# Mutating an antibody Fv against a Streptomyces response regulator

The Fv covered a mostly helical, polar surface of a Streptomyces response regulator transcription factor, with acidic and basic side chains close together.

Target sequence: VDEDAARVRLLTARERDVLVLVAEGMSNADIGARIHLGAGTVKDHVSAIFTKLRVTSRVQAALLAQRAGLLDARPQPKAGR

Starting Fv: VH: EVQLQQSGPVLVKPGASVKISCKASGYTFTEYNMHWVRQSNGKSLEWIGRIDPEDGSASYKHNFKDKASLTVDKSSSTAYMELHSLTSEDSAVYYCARGFDGYWGQGTTLTVSS VL: QAVVTQESALTTSPGETVTLTCRSSTGAVTTSHYVNWVQEKPDHLFTGLIAGTNFRMPGVPARFSGSLIGDKAALTITGAQTEDEAIYFCALSISGVRVFGGGTKLTVL

Backbone model:
């Protein structure tokens, strides 16, 4: 069983969207601007995702998201970004 | 194992200030905000504020902005809350809690009595 | 300003299923509120049960589950046990602050 995919399924759809933004290298401030939350609030949400994924860093979270195919399932906007 | 160890109970007079500590272990201290919450006798929990240990930035519920000051010491993985201008209405049990998950300190009882 | 409302008290029996609810005065509770459920036992012992609506924290018995039901968050205990007698709080993030409900005293007879 693909353990990375199983961990991602524990996330809500909203949490998976946030994980994608983390994996794209966005800061907590930039994520907050995108989803209309303060950076401190975003950090709490991102850290909760780390707990659910059993990872300890943004790099580990991004690698897990890539291994689980989460980034492959979504188009990556390149133009103008 | 994640643990949050708080400093012991405090008895002070009105007008004093106190500093409560919360020493974290079992995780990377800077990856999670530290939240502070109090519970007064017969009352629900009140959120006081949070601090980002990475850069020391803090935010507070509006009624605590002049009551509480949050700091951290990254080298000792310890968060602090200083409470100012204490009155008997500040008597409560104060907790630190890690982020939006469920790891709480054991509580620090503050008694403000003349 | 936001008010989070919980049942003040509920009574159940060992083996029964009981559901505690958490309502916000600002509208429907969603995953963006990042609901937590916390258990308080005697001597001010607080234990986080559920994070982010439905995630069971490590070491929490499987009989505890979190969900959204209608406009409310819910904590369901499937097969309540006598040691589940406690006070249960929910917490929501609303407008950049964390708001706790008043707590539900669960009695297990």
């Amino acid at each position: 069983v693909d353990e990375d995919a199983a961990r991602v399924r524990l996330l809500t759809a909203r949490e998976r969207d946030v994980l994608v933004l983390v994996a794209e290298g966005m800061s907590n401030a930039d994520i907050g601007a995108r989803i209309h939350l303060g950076a401190g609030t975003v950090k709490d949400h991102v850290s909760a995702i780390f707990t659910k994924l059993r990872v300890t860093s943004r790099v580990q979270a991004a690698l897990l998201a890539q291994r689980a195919g989460l980034l492959d399932a979504r188009p990556q906007p390149k133009a103008g970004r | 194992e994640v643990q949050l160890q708080q400093s012991g109970p405090v008895l002070v007079k009105p007008g004093a200030s106190v500093k409560i500590s919360c020493k974290a272990s079992g995780y990377t201290f800077t990856e999670y905000n530290m939240h502070w919450v109090r519970q007064s006798n017969g009352k629900s929990l009140e959120w006081i504020g949070r601090i980002d240990p990475e850069d020391g930035s803090a935010s507070y519920k509006h009624n605590f902005k002049d009551k509480a000051s949050l700091t951290v010491d990254k080298s000792s993985s310890t968060a602090y809350m200083e409470l100012h201008s204490l009155t008997s209405e500040d008597s409560a049990v104060y907790y630190c809690a890690r982020g939006f998950d469920g790891y709480w300190g054991q509580g620090t009882t503050l008694t403000v009595s003349s | 300003q936001a008010v989070v409302t919980q049942e003040s008290a509920l009574t159940t029996s060992p083996g029964e299923t009981v559901t505690l609810t958490c309502r916000s005065s600002t509208g429907a509770v969603t995953t963006s509120h990042y609901v937590n459920w916390v258990q308080e036992k005697p001597d001010h012992l607080f234990t986080g049960l559920i994070a982010g609506t439905n995630f069971r924290m490590p070491g929490v018995p499987a009989r505890f589950s979190g969900s959204l039901i209608g406009d409310k968050a819910a904590l369901t205990i499937t097969g309540a046990q006598t040691e589940d007698e406690a006070i249960y709080f929910c917490a929501l993030s609303i407008s950049g602050v964390r708001v706790f409900g008043g707590g539900t005293k669960l009695t297990v007879l």

H: and L: mark heavy- and light-chain residues, numbered sequentially along each chain; unprefixed residues belong to the target. All structures and outcomes were computed, and none was checked by experiment. Each candidate was built on and compared with the template, the best design up to that point.

## L:p.Tyr34His

L:Tyr34 in CDR-L1 rested against His45. Histidine was predicted to be neutral. It kept that packing and added a hydrogen bond to His45, but H:Phe100 lost contact with the same residue, perhaps cancelling the gain.

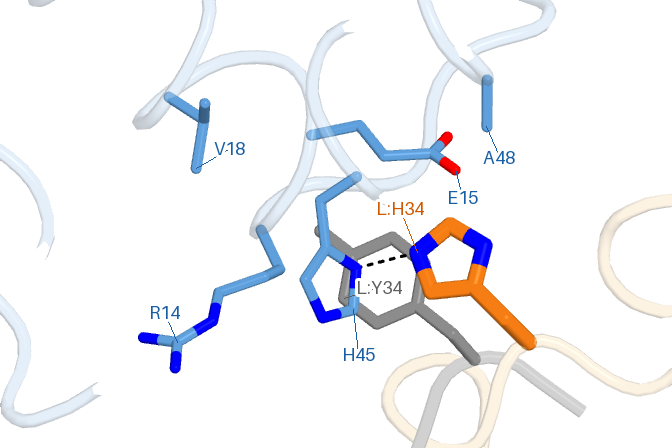
L:p.Tyr34His near Glu15 and His45, with the old side chain gray, the new one orange and target residues blue. Throughout, dashed lines are the polar contacts of just the one model drawn; the discussion ignores those that don't recur across predictions.

## L:p.Ser32Lys

L:Ser32, also in CDR-L1, only grazed Arg14 and His45. With lysine, predicted affinity held steady. The longer side chain packed against Arg14, though pairing two positive charges may have offset any benefit.

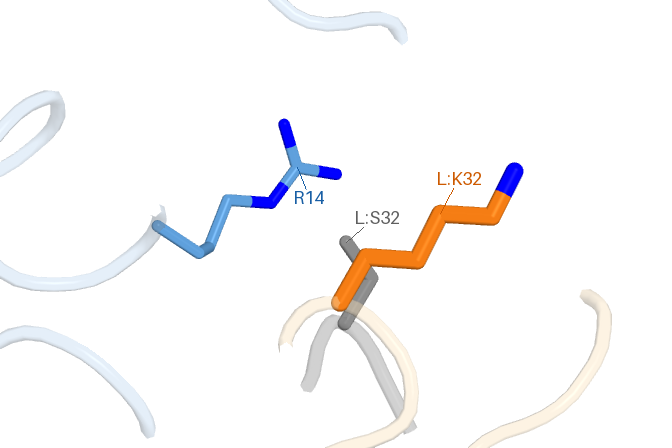
L:p.Ser32Lys beside Arg14.

## L:p.Ser93Arg

L:Ser93 in CDR-L3 had no consistent target contact. The arginine candidate was a much poorer predicted binder. Arginine merely brushed Thr41 and His45, while hydrogen bonds from H:Tyr32 to Thr51 and H:Arg50 to Thr41 disappeared. Its bulk probably disturbed the neighboring interface.

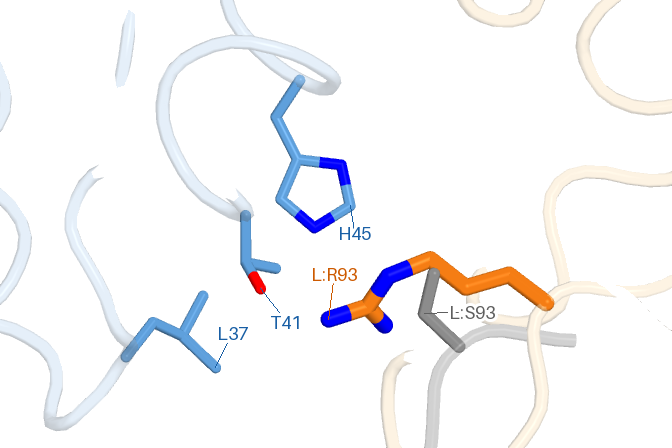
L:p.Ser93Arg with Leu37, Thr41 and His45.

## H:p.Arg50Lys and H:p.Glu54Tyr

In CDR-H2, H:Arg50 lay against Gly40, hydrogen-bonded to Thr41 and formed a salt bridge with Asp44; H:Glu54 hardly reached Lys43. Predicted affinity fell sharply, and the complex could not be modelled reliably. Lysine lacks arginine's branched hydrogen-bonding group, a plausible cause, but neither mutation was tested alone.

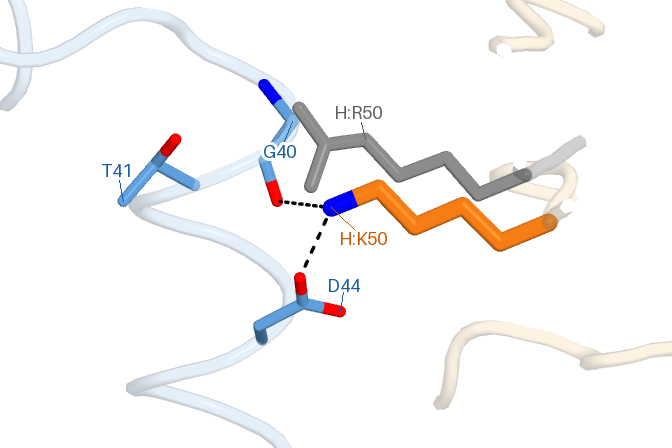
H:p.Arg50Lys with Gly40, Thr41 and Asp44.

## H:p.His35Lys

H:His35 in CDR-H1 packed and hydrogen-bonded against Asp44. Lysine was computed to be unfavorable. It formed a salt bridge with Asp44, but the bonds from H:Arg50 to Thr41 and H:Arg98 to Thr51 were lost. Another cation near H:Arg50 may have unsettled the existing network.

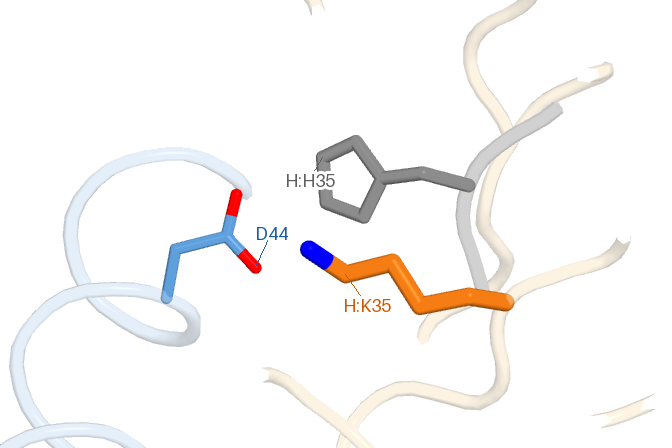
H:p.His35Lys beside Asp44.

## H:p.Tyr32Val, H:p.Asn33Thr and H:p.Arg50Trp

H:Tyr32 contacted Ser47 and Thr51. H:Asn33 hydrogen-bonded to Asp44 and the Gly40 backbone and packed against Lys43, while H:Arg50 engaged Gly40, Thr41 and Asp44. This candidate was predicted to bind far more weakly, with no dependable binding mode. Removing several polar partners at once was the likely problem.

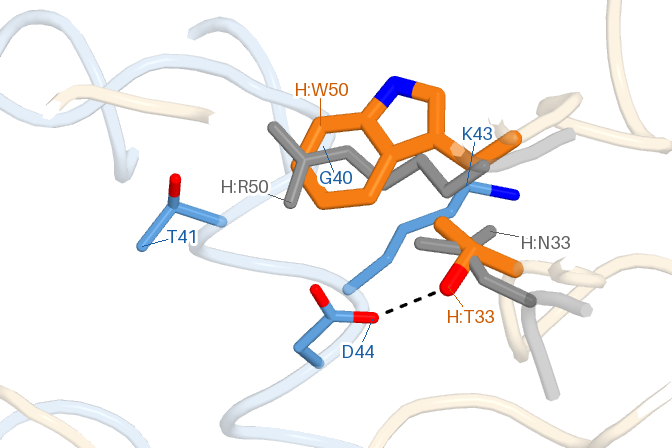
H:p.Asn33Thr and H:p.Arg50Trp with Gly40, Thr41, Lys43 and Asp44.

## H:p.Thr30Gln and L:p.Ser32Lys

H:Thr30 made a backbone hydrogen bond to Lys43, and L:Ser32 skimmed Arg14 and His45. Together the mutations left predicted affinity essentially unchanged. Glutamine kept the bond, which needed no particular side chain, and lysine again leaned on Arg14.

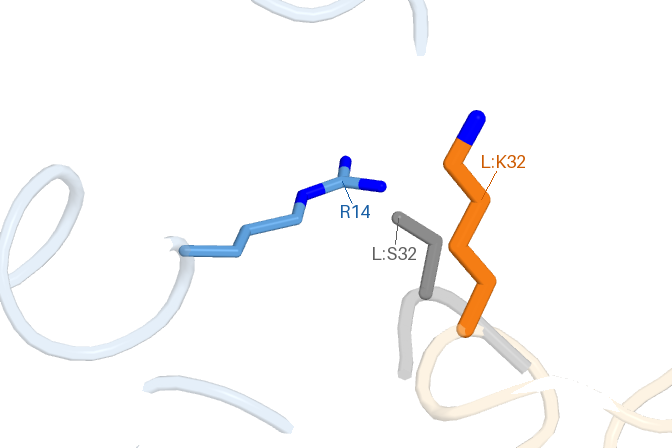
L:p.Ser32Lys next to Arg14.

## L:p.Thr31Asp and L:p.Ser32Thr

L:Thr31 packed against Thr12, beside the lightly engaged L:Ser32. The pair was predicted to be beneficial and entered the template. Aspartate retained the Thr12 contact, and threonine packed against Arg14. A negative charge near that arginine plausibly helped, although the two contributions were not separated.

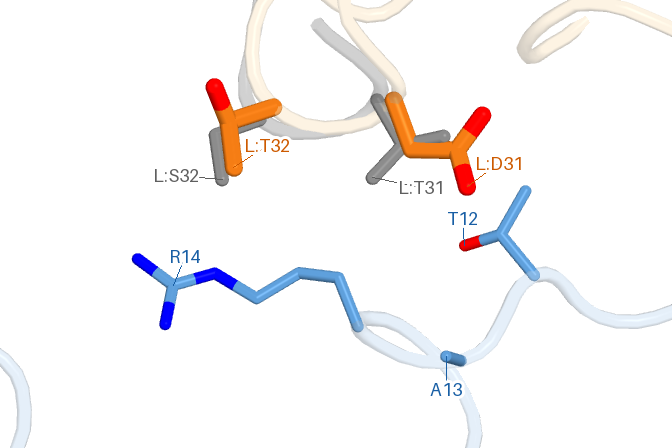
L:p.Thr31Asp and L:p.Ser32Thr with Thr12, Ala13 and Arg14.

## H:p.Phe100Glu, L:p.Tyr34His and L:p.Ala51Thr

H:Phe100 in CDR-H3 rested on Asp44. L:Tyr34 now hydrogen-bonded to Glu15 and touched His45 and Ala48, and the backbone of framework residue L:Ala51 bonded to Lys52. Predicted affinity rose, so all three mutations were kept.

The contacts did not explain why. Glutamate put a like charge beside Asp44, histidine kept His45 and Ala48 but lost Glu15, and threonine scarcely reached Ala48 or Lys52. L:Met57 did gain packing against Thr51.

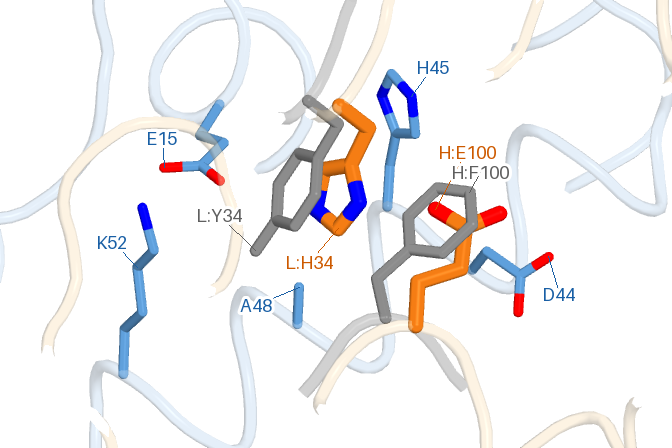
L:p.Tyr34His and H:p.Phe100Glu with Glu15, Asp44, His45 and Ala48.

## H:p.Glu31Pro

H:Glu31 in CDR-H1 bonded to Ser47 through its backbone. Proline gave a better predicted binder, which became the template. The bond survived, the ring packed against Phe50, and L:His34 picked up a hydrogen bond to Glu15. Proline probably suited the nonpolar Phe50 and may also have stiffened the loop.

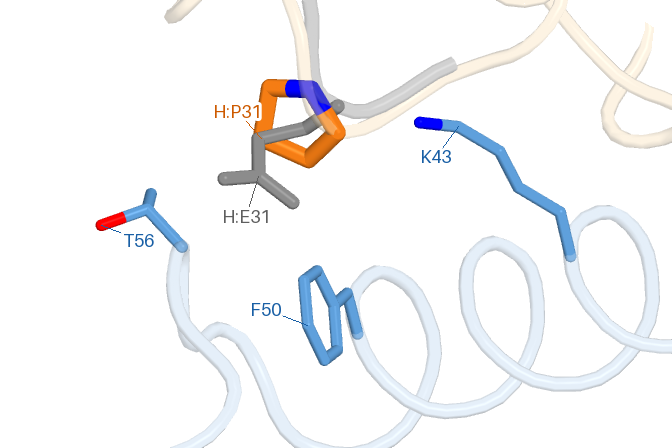
H:p.Glu31Pro with Lys43, Phe50 and Thr56.

## H:p.His35Lys, H:p.Glu100Arg and L:p.Asp31Gln

H:His35 and H:Glu100 both met Asp44, while L:Asp31 touched Thr12 and hydrogen-bonded to the Ala13 backbone. The combination was computed to be strongly unfavorable. Lysine paired with Asp44 and arginine bonded to His45, but glutamine barely reached Thr12, and light-chain hydrogen bonds to Arg14 and Glu15 vanished. Crowding cations around Asp44 may have hurt, as may losing the aspartate.

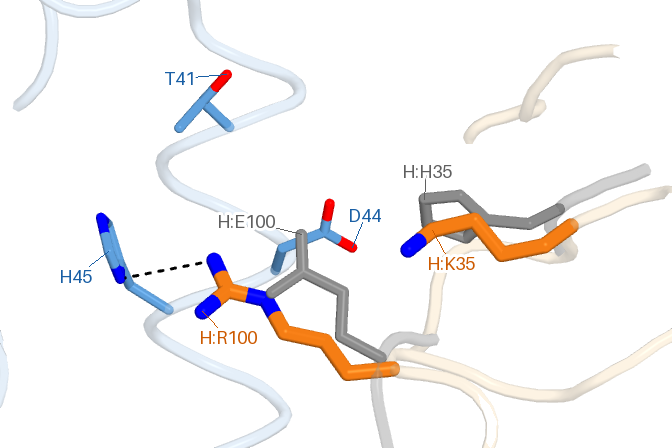
H:p.Glu100Arg and H:p.His35Lys with Thr41, Asp44 and His45.

## H:p.Tyr32Phe and L:p.Asp31Gly

H:Tyr32 lay against Ser47, and L:Asp31 held Thr12 and Ala13. Predicted affinity dropped steeply. Phenylalanine kept Ser47 and added Phe50, but glycine gave up the Ala13 bond, and the bonds from L:Thr32 to Arg14 and H:Arg50 to Thr41 went too. The extra nonpolar contact apparently could not make up for these losses.

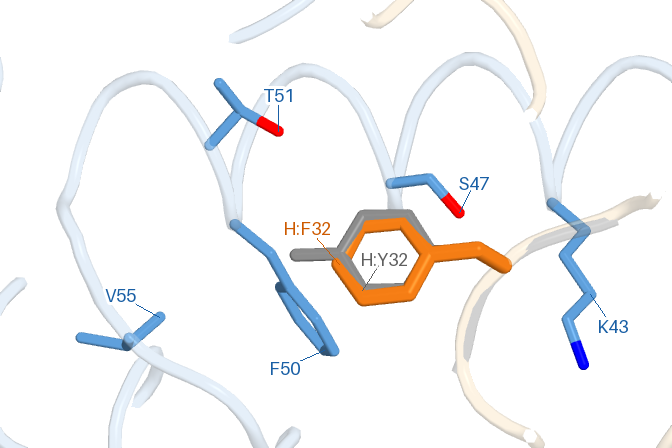
H:p.Tyr32Phe with Ser47, Phe50 and Thr51.

## H:p.Pro31Gln, H:p.Asp52Ser and H:p.Arg98Tyr

H:Pro31 contacted Ser47 and Phe50, H:Asp52 formed a salt bridge with Lys43, and H:Arg98 only grazed Thr51. The result was a far poorer predicted binder whose placement was uncertain. Losing the salt bridge and the proline packing could both have contributed.

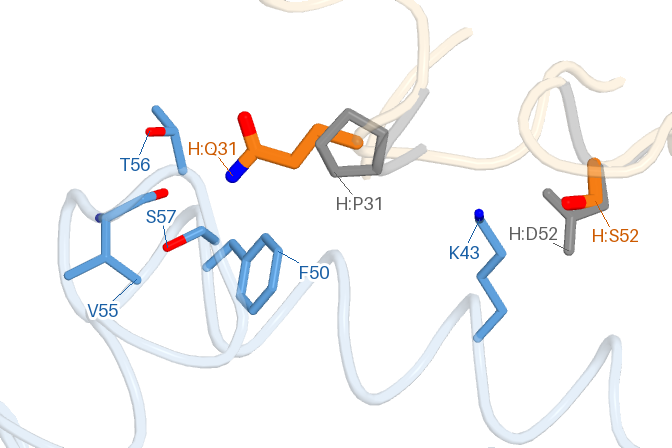
H:p.Pro31Gln and H:p.Asp52Ser, overlaid on the template's pose, with Lys43, Phe50 and Thr56.

## L:p.Val35Ala

L:Val35 in CDR-L1 made no stable contact with the target. The alanine candidate was predicted to bind more tightly and was carried forward. Alanine made no such contact either, so any effect was presumably indirect, perhaps through how the loop settled.

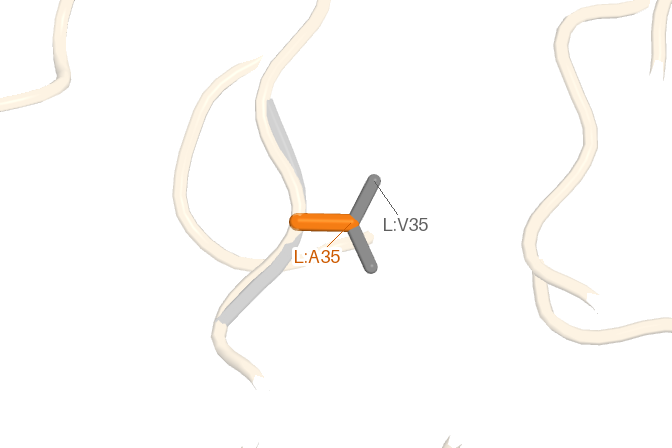
L:p.Val35Ala, with no target residue close enough to draw.

## L:p.Gly96Thr

L:Gly96 in CDR-L3 lightly touched Thr41. Threonine was predicted to be neutral. It found no lasting partner, suggesting that this position contributed little.

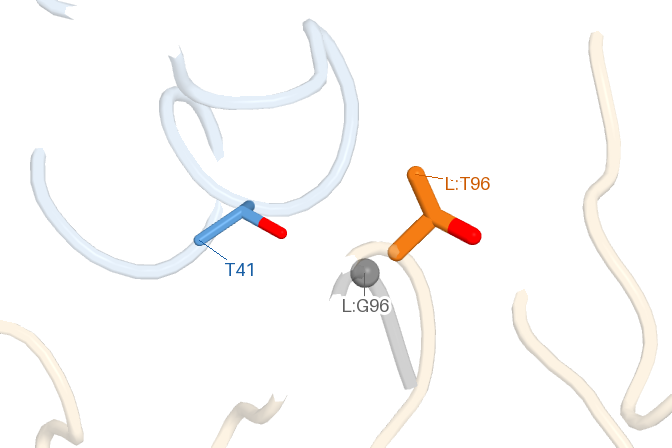
L:p.Gly96Thr near Thr41.

## H:p.Asn33Tyr, L:p.Asp31Asn and L:p.Phe55Tyr

H:Asn33 sat among Gly40, Lys43 and Asp44. L:Asp31 by now bonded to the backbones of both Ala13 and Arg14, and L:Phe55 in CDR-L2 packed against Leu10, Thr51 and Lys52. The set was predicted to be highly deleterious and yielded no trustworthy pose. All three sites carried contacts, so this candidate could not single out a cause.

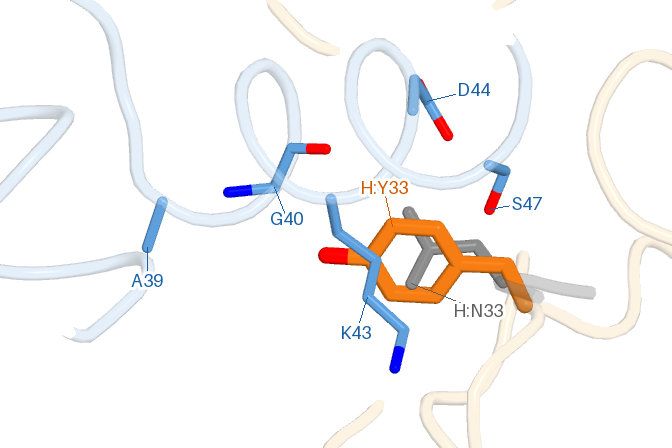
H:p.Asn33Tyr with Gly40, Lys43, Asp44 and Ser47.

## L:p.Asp31Gly

L:Asp31 packed against Thr12 and Arg14 alongside its two hydrogen bonds to the target backbone. With glycine as the only change, predicted affinity fell. Just faint contacts with Arg14 and His45 remained, supporting the idea that the aspartate side chain secured this edge of the site.

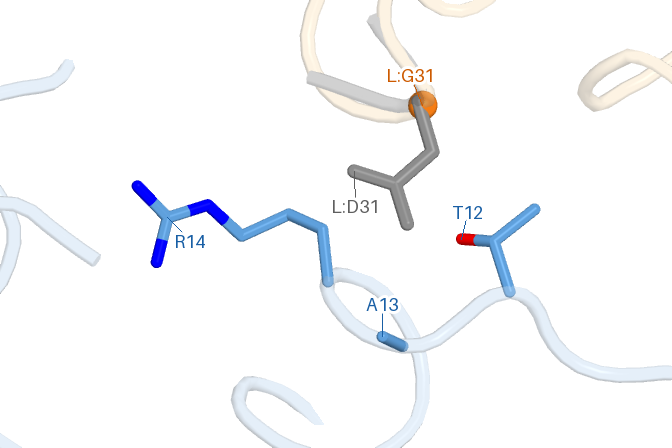
L:p.Asp31Gly with Thr12, Ala13 and Arg14.

## H:p.Asn33Tyr

H:Asn33 bridged the Gly40 backbone and Asp44 with hydrogen bonds. Tyrosine alone was computed to be very unfavorable, again leaving no reliable pose. The ring was probably too large to stand in for the compact amide, and this mutation could by itself account for the earlier triple mutant's result.

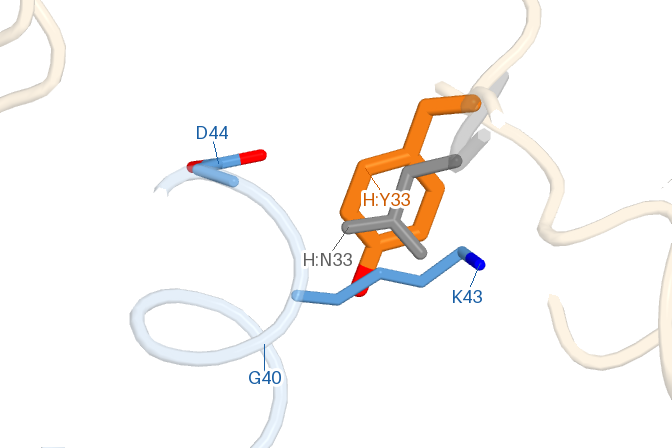
H:p.Asn33Tyr with Gly40, Lys43 and Asp44.

## The resulting design and the target's preferences

The best design was the L:p.Val35Ala candidate, which also carried H:p.Glu31Pro, H:p.Phe100Glu, L:p.Thr31Asp, L:p.Ser32Thr, L:p.Tyr34His and L:p.Ala51Thr. It was a much better predicted binder than the starting Fv, with a confidently modelled interface.

Final Fv: VH: EVQLQQSGPVLVKPGASVKISCKASGYTFTPYNMHWVRQSNGKSLEWIGRIDPEDGSASYKHNFKDKASLTVDKSSSTAYMELHSLTSEDSAVYYCARGEDGYWGQGTTLTVSS VL: QAVVTQESALTTSPGETVTLTCRSSTGAVTDTHHANWVQEKPDHLFTGLITGTNFRMPGVPARFSGSLIGDKAALTITGAQTEDEAIYFCALSISGVRVFGGGTKLTVL

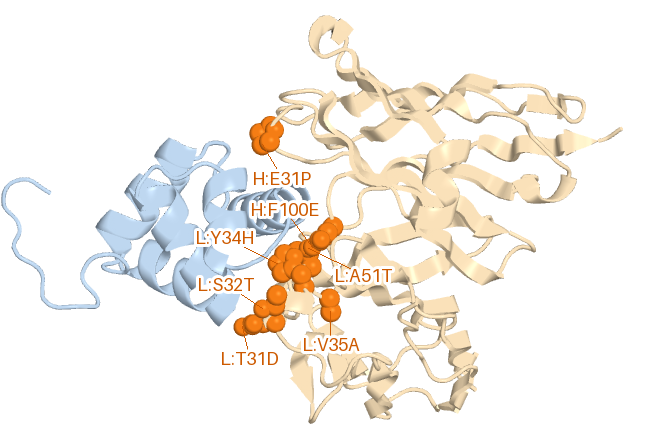
The final complex, with the target pale blue, the binder pale orange and the mutated side chains as orange spheres.

The predictions favored keeping a polar core around Gly40, Thr41, Lys43 and Asp44: a compact amide at H:Asn33, histidine rather than lysine at H:His35, and the salt bridges of H:Arg50 and H:Asp52. Evidence for the last two came only from combined mutations.

At the edges, they favored a short acid at L:Asp31 facing the backbone of Ala13 and Arg14, and a nonpolar ring at H:Pro31 against Phe50. L:Thr32 bonded to Arg14, L:His34 to Glu15, and H:Tyr32 and H:Asp101 to Thr51, while L:Phe55 covered Leu10 and Lys52, though none was individually shown to be essential. The smaller L:Ala35 was preferred despite making no steady contact.

The changes to avoid, according to the predictions, were tyrosine at H:Asn33, arginine at L:Ser93, glycine at L:Asp31 and extra positive charge around Asp44, where a new salt bridge coincided with the loss of existing hydrogen bonds.